User: The target is a phosphoribosyltransferase domain-containing protein from Verrucomicrobiota.

Target sequence: MQDLDFETIAARLAAYSFPAGIDGVVGIASGGIVPAALVAQRLGVGLKIVAVNYRDETNEPRFSEPRALAPAPDLKTWRRVLLVDDVYVSGKSWHAARALLPAEVEVLPFVMKGKVDFALIRDIEGCVRWPWRVYN

Starting minibinder: MSSSLLEKIQILLKVLKKVADDDDDDNNKITVKLLKKQITNIVKRDMKDEKVKEEILKELEKI

Backbone model:
């Protein structure tokens, strides 16, 4: 397991080639919120969130299937958004979140880590510790 | 040097304030709550300058 610091992540974000024409960033709560905020600032666009499968205070899943755990964001005039999470493995969380967003909006993926073309970090094996997370 | 951390906290605060000032809808309120919590956690854990830490935490409470 590797500890990542903000400086490393900021350097990778600065070098990352985001899609053109992004109108806004949507973060998948909770793991994707700080990543999405950093991306939104980098791109100079607004931030909204979507919450799916929110865990209770014991960190147990509350439902067997993805569910909206917060009011869906009003994307207003946004046509082309980046949907951001921290980790992408099977894509279940990302696609569940996509399903809660309007079908007519173009939604592009970005994640902090995963074995996919839209991941910031593709070259680290195993688990990582994010600088914005508190670990016990 | 904690200047890099302070710079990143200031970025997150700027985003937080923008969301808080934008639309007064339930999604923005939840976004503010969650982002504020995560910024607070980072500051309490990692900000070494007690004066700067207190100023940031005080600023967060106003949001």
């Amino acid at each position: 397991m590797q500890d990542l610091d903000f400086e490393t992540i900021a350097a990778r974000l600065a070098a990352y080639s985001f899609p053109a024409g992004i109108d806004g960033v949507v973060g998948i709560a909770s793991g994707g919120i700080v990543p999405a905020a950093l991306v939104a600032q980098r791109l100079g666009v607004g931030l909204k969130i979507v919450a799916v499968n929110y865990r209770d205070e014991t960190n147990e899943p509350r439902f067997s299937e993805p569910r909206a755990l917060a009011p869906a964001p009003d994307l207003k005039t946004w046509r082309r958004v980046l949907l951001v999470d921290d980790v992408y493995v099977s894509g279940k969380s990302w696609h569940a979140a996509r399903a809660l967003l309007p079908a007519e909006v173009e939604v592009l993926p970005f994640v902090m880590k995963g074995k996919v073309d839209f991941a910031l970090i593709r070259d680290i094996e195993g688990c990582v510790r994010w600088p914005w997370r508190v670990y016990n | 040097m904690s200047s890099s951390l302070l710079e990143k906290i200031q970025i997150l605060l700027k985003v937080l304030k923008k969301v808080a000032d934008d639309d007064d809808d339930d999604n923005n309120k939840i976004t503010v709550k969650l982002l504020k919590k995560q910024i607070t956690n980072i500051v309490k854990r990692d900000m070494k300058d007690e004066k700067v830490k207190e100023e940031i935490l005080k600023e967060l409470e106003k949001i």

All structures and binding effects here are computed, not measured.

In the first trial, binder Lys8, which rests on target Phe6 and Ala10, goes to Met, and Lys14, with no steady contact, goes to Glu. Is the binder improved?

Expert: It appears so in the predictions, and this design becomes the parent. Met8 lies against target Phe6, Pro131 and Trp132, a nonpolar patch that plausibly suits an uncharged chain. Glu14 only grazes target Gln41. This trial alone cannot divide the credit.

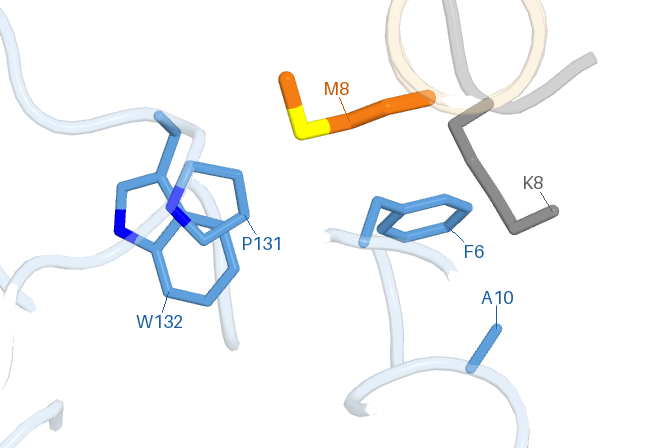
Lys8 to Met near target Phe6, Ala10, Pro131 and Trp132, with the old side chain gray, the new orange and target residues blue. Dashes in these pictures mark polar contacts in a single prediction; the text goes by what most predictions agree on, which may be fewer bonds.

User: Binder Asn27 hydrogen-bonds to the backbone of target Ile49 and Pro71 and touches Pro73. True or false: Asn27 to Leu would boost affinity.

Expert: False; predicted affinity goes down. Leu27 finds no steady contact. Its hydrocarbon side chain cannot replace the amide's hydrogen bonds, which probably anchor this end of the second helix.

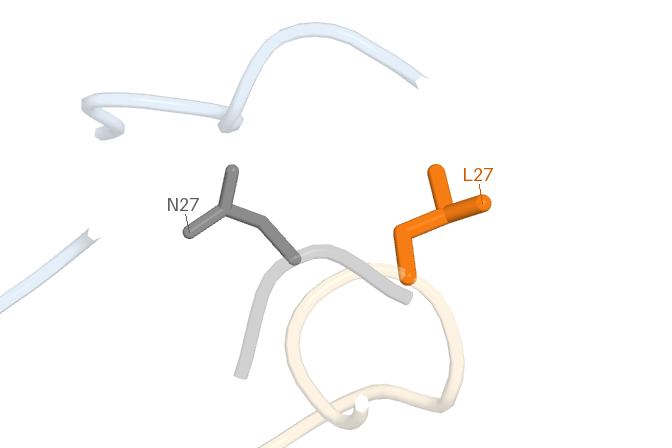
Asn27 to Leu, with the old binder laid onto the new pose.

User: Binder Ser4 hydrogen-bonds to the backbone of target Glu7. How would Ser4 to Asp fare?

Expert: Likely on par with the parent in the model. Asp4 bonds to the backbone of target Phe6 and Glu7, but repulsion from nearby target Asp5 may cancel any gain.

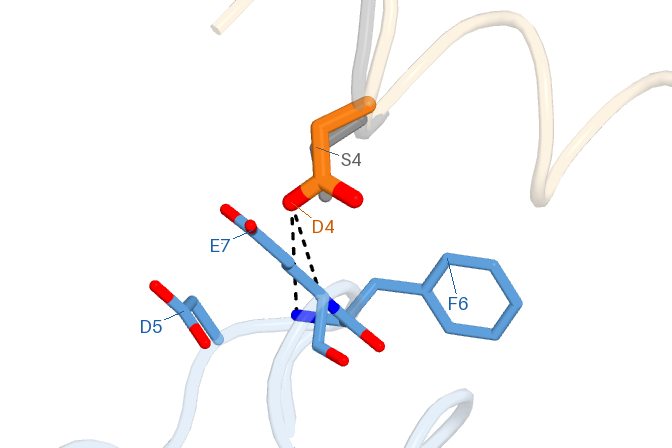
Ser4 to Asp beside target Asp5, Phe6 and Glu7.

User: Binder Lys18 just brushes target Gly44. How does Lys18 to Arg change affinity?

Expert: The prediction leaves it unchanged. Arg18 and binder Glu14 both form hydrogen bonds with target Gln41, but these may merely replace bonds to water.

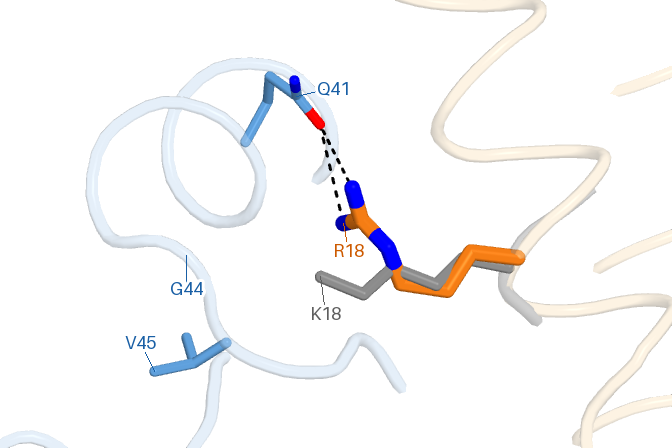
Lys18 to Arg near target Gln41, Gly44 and Val45.

User: Binder Val19 sits against target Leu47. With Val19 to Lys, is binding tightened or loosened?

Expert: Seemingly neither, as modelled. Lys19 bonds to the backbone of target Leu47 but brings positive charge near target Lys48, which loses its hydrogen bond to binder Asn28. Gains and losses may balance.

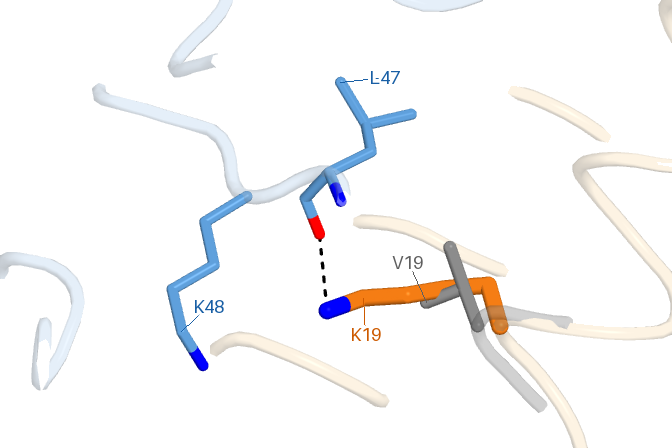
Val19 to Lys beside target Leu47 and Lys48.

User: Binder Leu34 and Leu35 both touch target Ile33, and Leu35 also meets Ala37. Does Leu34 to Met with Leu35 to Gln weaken binding?

Expert: Yes, predicted binding falls sharply. Met34 reaches target Ala29, Ser30 and Ile33, while Gln35 only skims target Ala37 and Leu47. A polar amide on this greasy surface is the likelier cause, though neither swap is isolated.

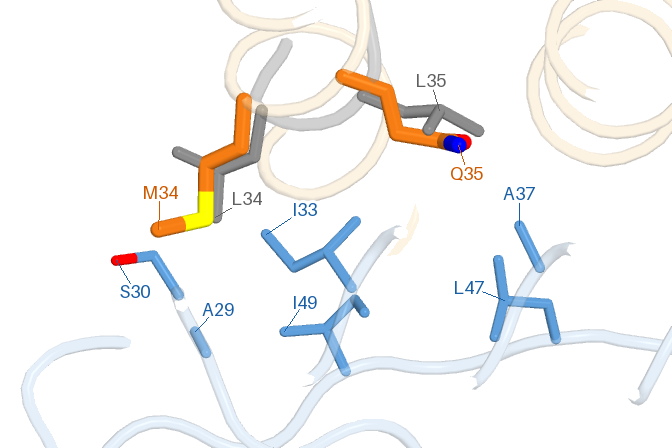
Leu34 to Met and Leu35 to Gln near target Ala29, Ser30, Ile33, Ala37 and Leu47.

User: Binder Arg45 leans on target Tyr135. Is the binder improved by Arg45 to Val?

Expert: It appears not; predicted binding holds steady. The shorter Val45 hardly reaches target Tyr135, suggesting that contact contributes little.

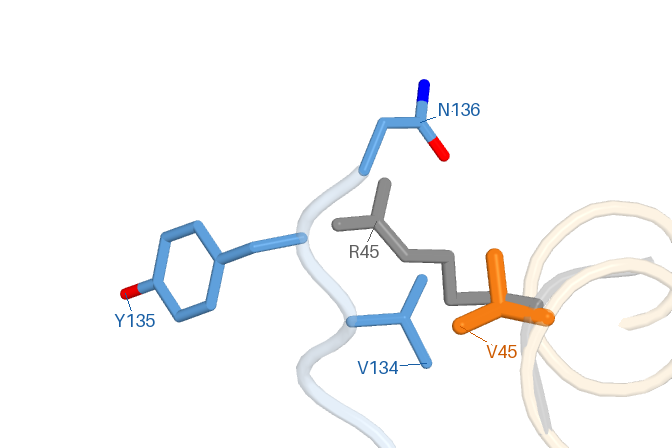
Arg45 to Val near target Val134, Tyr135 and Asn136.

User: Binder Glu14 grazes target Gln41, and Leu35 contacts target Ile33 and Ala37. True or false: Glu14 to Ala with Leu35 to Gln would boost affinity.

Expert: False; computed affinity drops steeply. Ala14 has no steady partner, and Gln35 keeps only target Ile33. New salt bridges from binder Asp22 and Asp24 to target Lys76 do not compensate. Both large losses share Gln35, which points to a need for nonpolar packing there, although it is never tried alone.

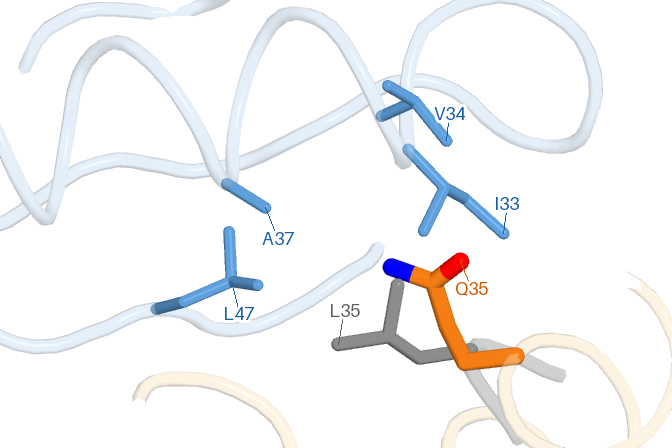
Leu35 to Gln near target Ile33, Val34, Ala37 and Leu47.

User: Were the binder to carry Glu14 to Lys, restoring the original residue where Glu grazes target Gln41, how would it fare?

Expert: It is predicted to match the parent, with Lys14 resting on target Gln41. Either charge serves, so the first trial's gain most likely comes from Met8.

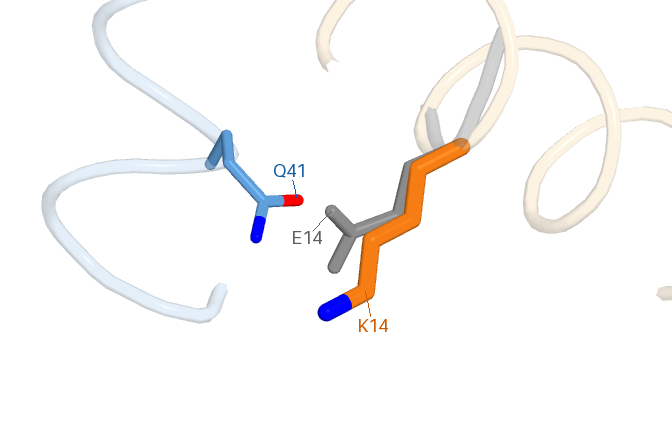
Glu14 to Lys beside target Gln41.

User: How does Arg45 to Tyr, at the binder position touching target Tyr135, change affinity?

Expert: Probably not at all, by the prediction. Tyr45 makes no lasting contact. With Arg, Val and Tyr performing alike, this position seems to bear little load.

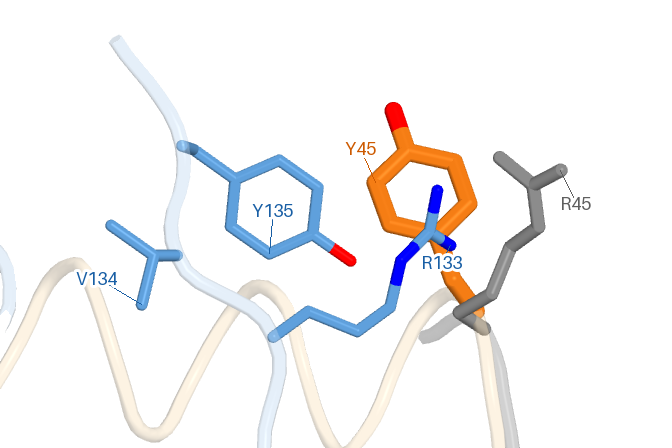
Arg45 to Tyr near target Arg133, Val134 and Tyr135.

User: Binder Asn41 lightly touches target Val134. With Asn41 to Leu, is binding tightened or loosened?

Expert: Neither, by the look of the model. Leu41 settles against target Val134, but this nonpolar contact may be too peripheral to matter.

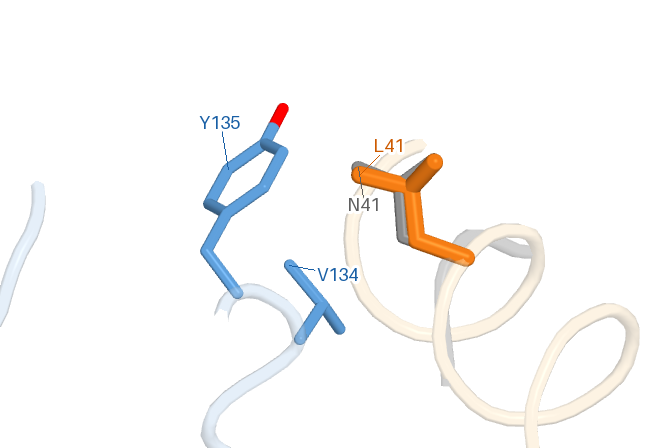
Asn41 to Leu near target Val134 and Tyr135.

User: Asp23, in the binder's loop, forms a salt bridge with target Lys76. Does Asp23 to Glu weaken binding?

Expert: No, predicted binding looks unaffected. Glu23 loses the bridge, which suggests it is worth little, as is common for charge pairs exposed to water.

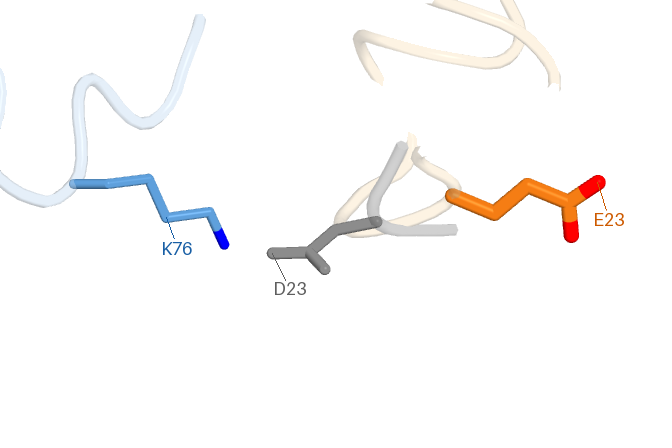
Asp23 to Glu near target Lys76.

User: Binder Met1 has no steady target contact. Is the binder improved by Met1 to Ser?

Expert: It appears so computationally, and this design, which retains Met8 and Glu14, becomes the parent. Ser1 has no steady contact either. Binder Ile30 picks up target Ala70, but it also does so in several neutral trials, so the contacts do not explain the gain.

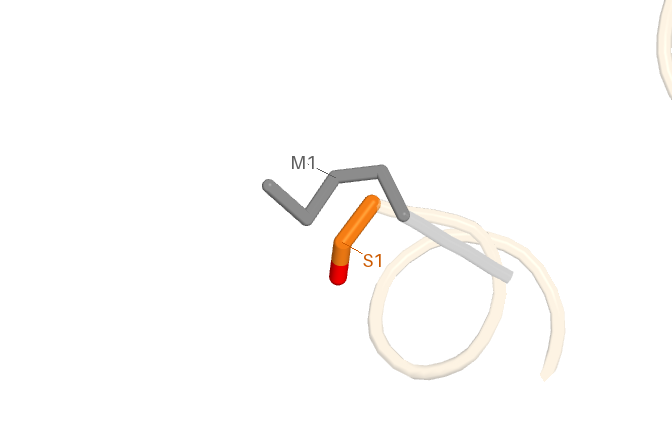
Met1 to Ser, with no target residue close enough to draw.

User: Binder Ile11 contacts target Phe6, Leu38 and Gln41, and Ile30 contacts target Ala70 and Pro71. True or false: Ile11 to Asn with Ile30 to Thr would boost affinity.

Expert: False; modelled affinity goes down. Asn11 keeps only target Gln41, and Thr30 shifts to target Ile49. Both swaps trade hydrocarbon for polar groups and give up nonpolar partners, so either or both could be responsible.

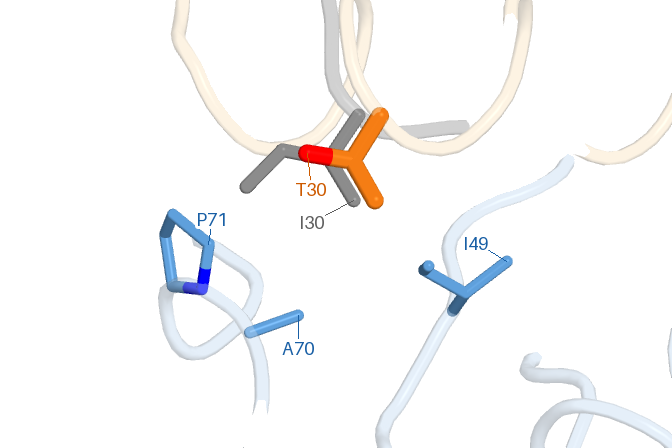
Ile30 to Thr near target Ile49, Ala70 and Pro71.

User: Binder Thr31 lies on target Leu47 and Ile49, and Gln38 on target Val34. How would Thr31 to Val with Gln38 to Glu fare?

Expert: Likely level with the parent, as computed. Val31 adds target Lys48, and Glu38 keeps target Val34. Both roughly preserve side-chain shape, which may be why they are tolerated.

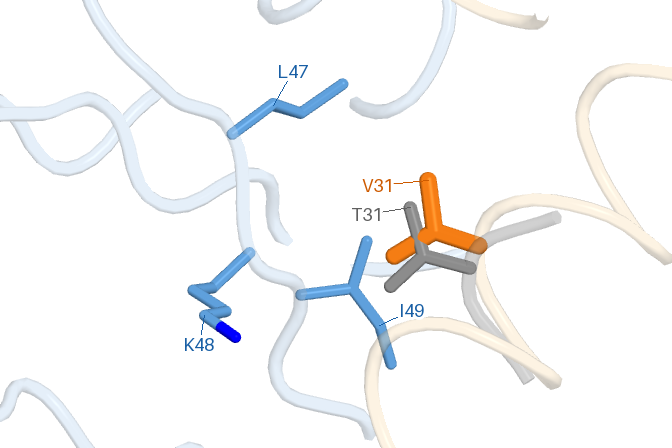
Thr31 to Val against target Leu47, Lys48 and Ile49.

User: Binder Ser4 bonds to the backbone of target Glu7, and Thr31 touches target Leu47 and Ile49. How does Ser4 to Thr with Thr31 to Val change affinity?

Expert: It is expected to stay the same. Thr4 trades the hydrogen bond for packing against target Phe6 and Glu7, Val31 again adds target Lys48, and binder Met8 moves from target Pro131 and Trp132 to Leu38. The Thr31 hydroxyl seems dispensable.

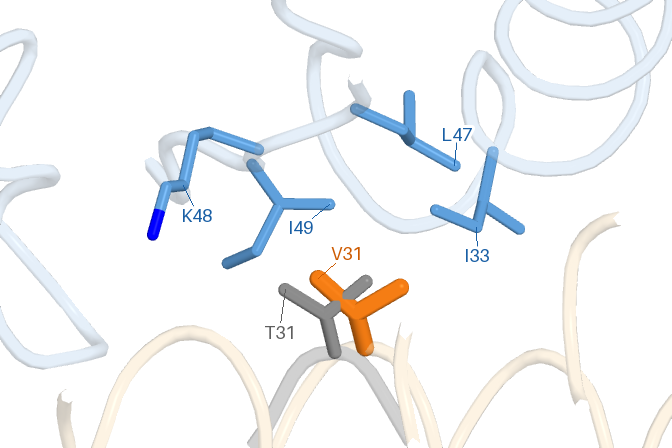
Thr31 to Val near target Ile33, Leu47, Lys48 and Ile49.

User: In this parent, binder Lys18 has no steady contact. With Lys18 to Arg, is binding tightened or loosened?

Expert: Seemingly neither in the model. Arg18 now bonds to the backbone of target Val45. It has found two different partners without benefit, so neither bond looks important.

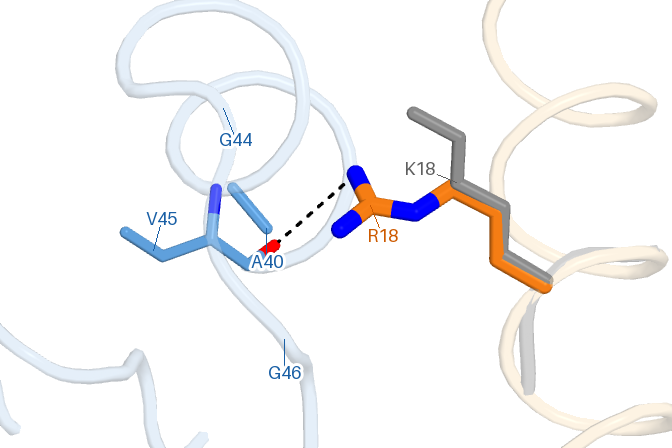
Lys18 to Arg near target Ala40, Gly44, Val45 and Gly46.

User: Which design is best overall?

Expert: The one carrying Met1 to Ser, Lys8 to Met and Lys14 to Glu. It is predicted to bind far better than the start, with a confidently modelled interface.

Final sequence: SSSSLLEMIQILLEVLKKVADDDDDDNNKITVKLLKKQITNIVKRDMKDEKVKEEILKELEKI

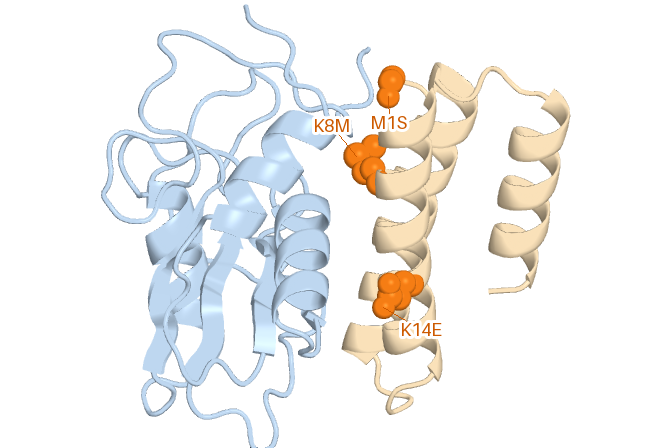
The final complex, with the target pale blue, the binder pale orange and side chains that differ from the start as orange spheres.

User: What does this target want from a binder?

Expert: The predictions favor nonpolar side chains along both binder helices. On the first, Met8 covers target Phe6, Pro131 and Trp132, and Ile11 meets target Phe6 and Leu38. On the second, Leu35 covers target Ile33 and Ala37, and Ile30 meets target Ala70 and Pro71. Binder Leu12, Val15 and Ile42 extend this surface but are never varied. At binder position 27, the predictions favor Asn, whose amide can bond to the target backbone.

They argue against Leu at 27 and against polar residues at 35 or at 11 and 30 together, though the evidence for those three positions comes from paired swaps. Binder positions 4, 14, 18, 19, 23, 31, 38, 41 and 45 tolerate change, and extra hydrogen bonds at the margins bring no predicted gain.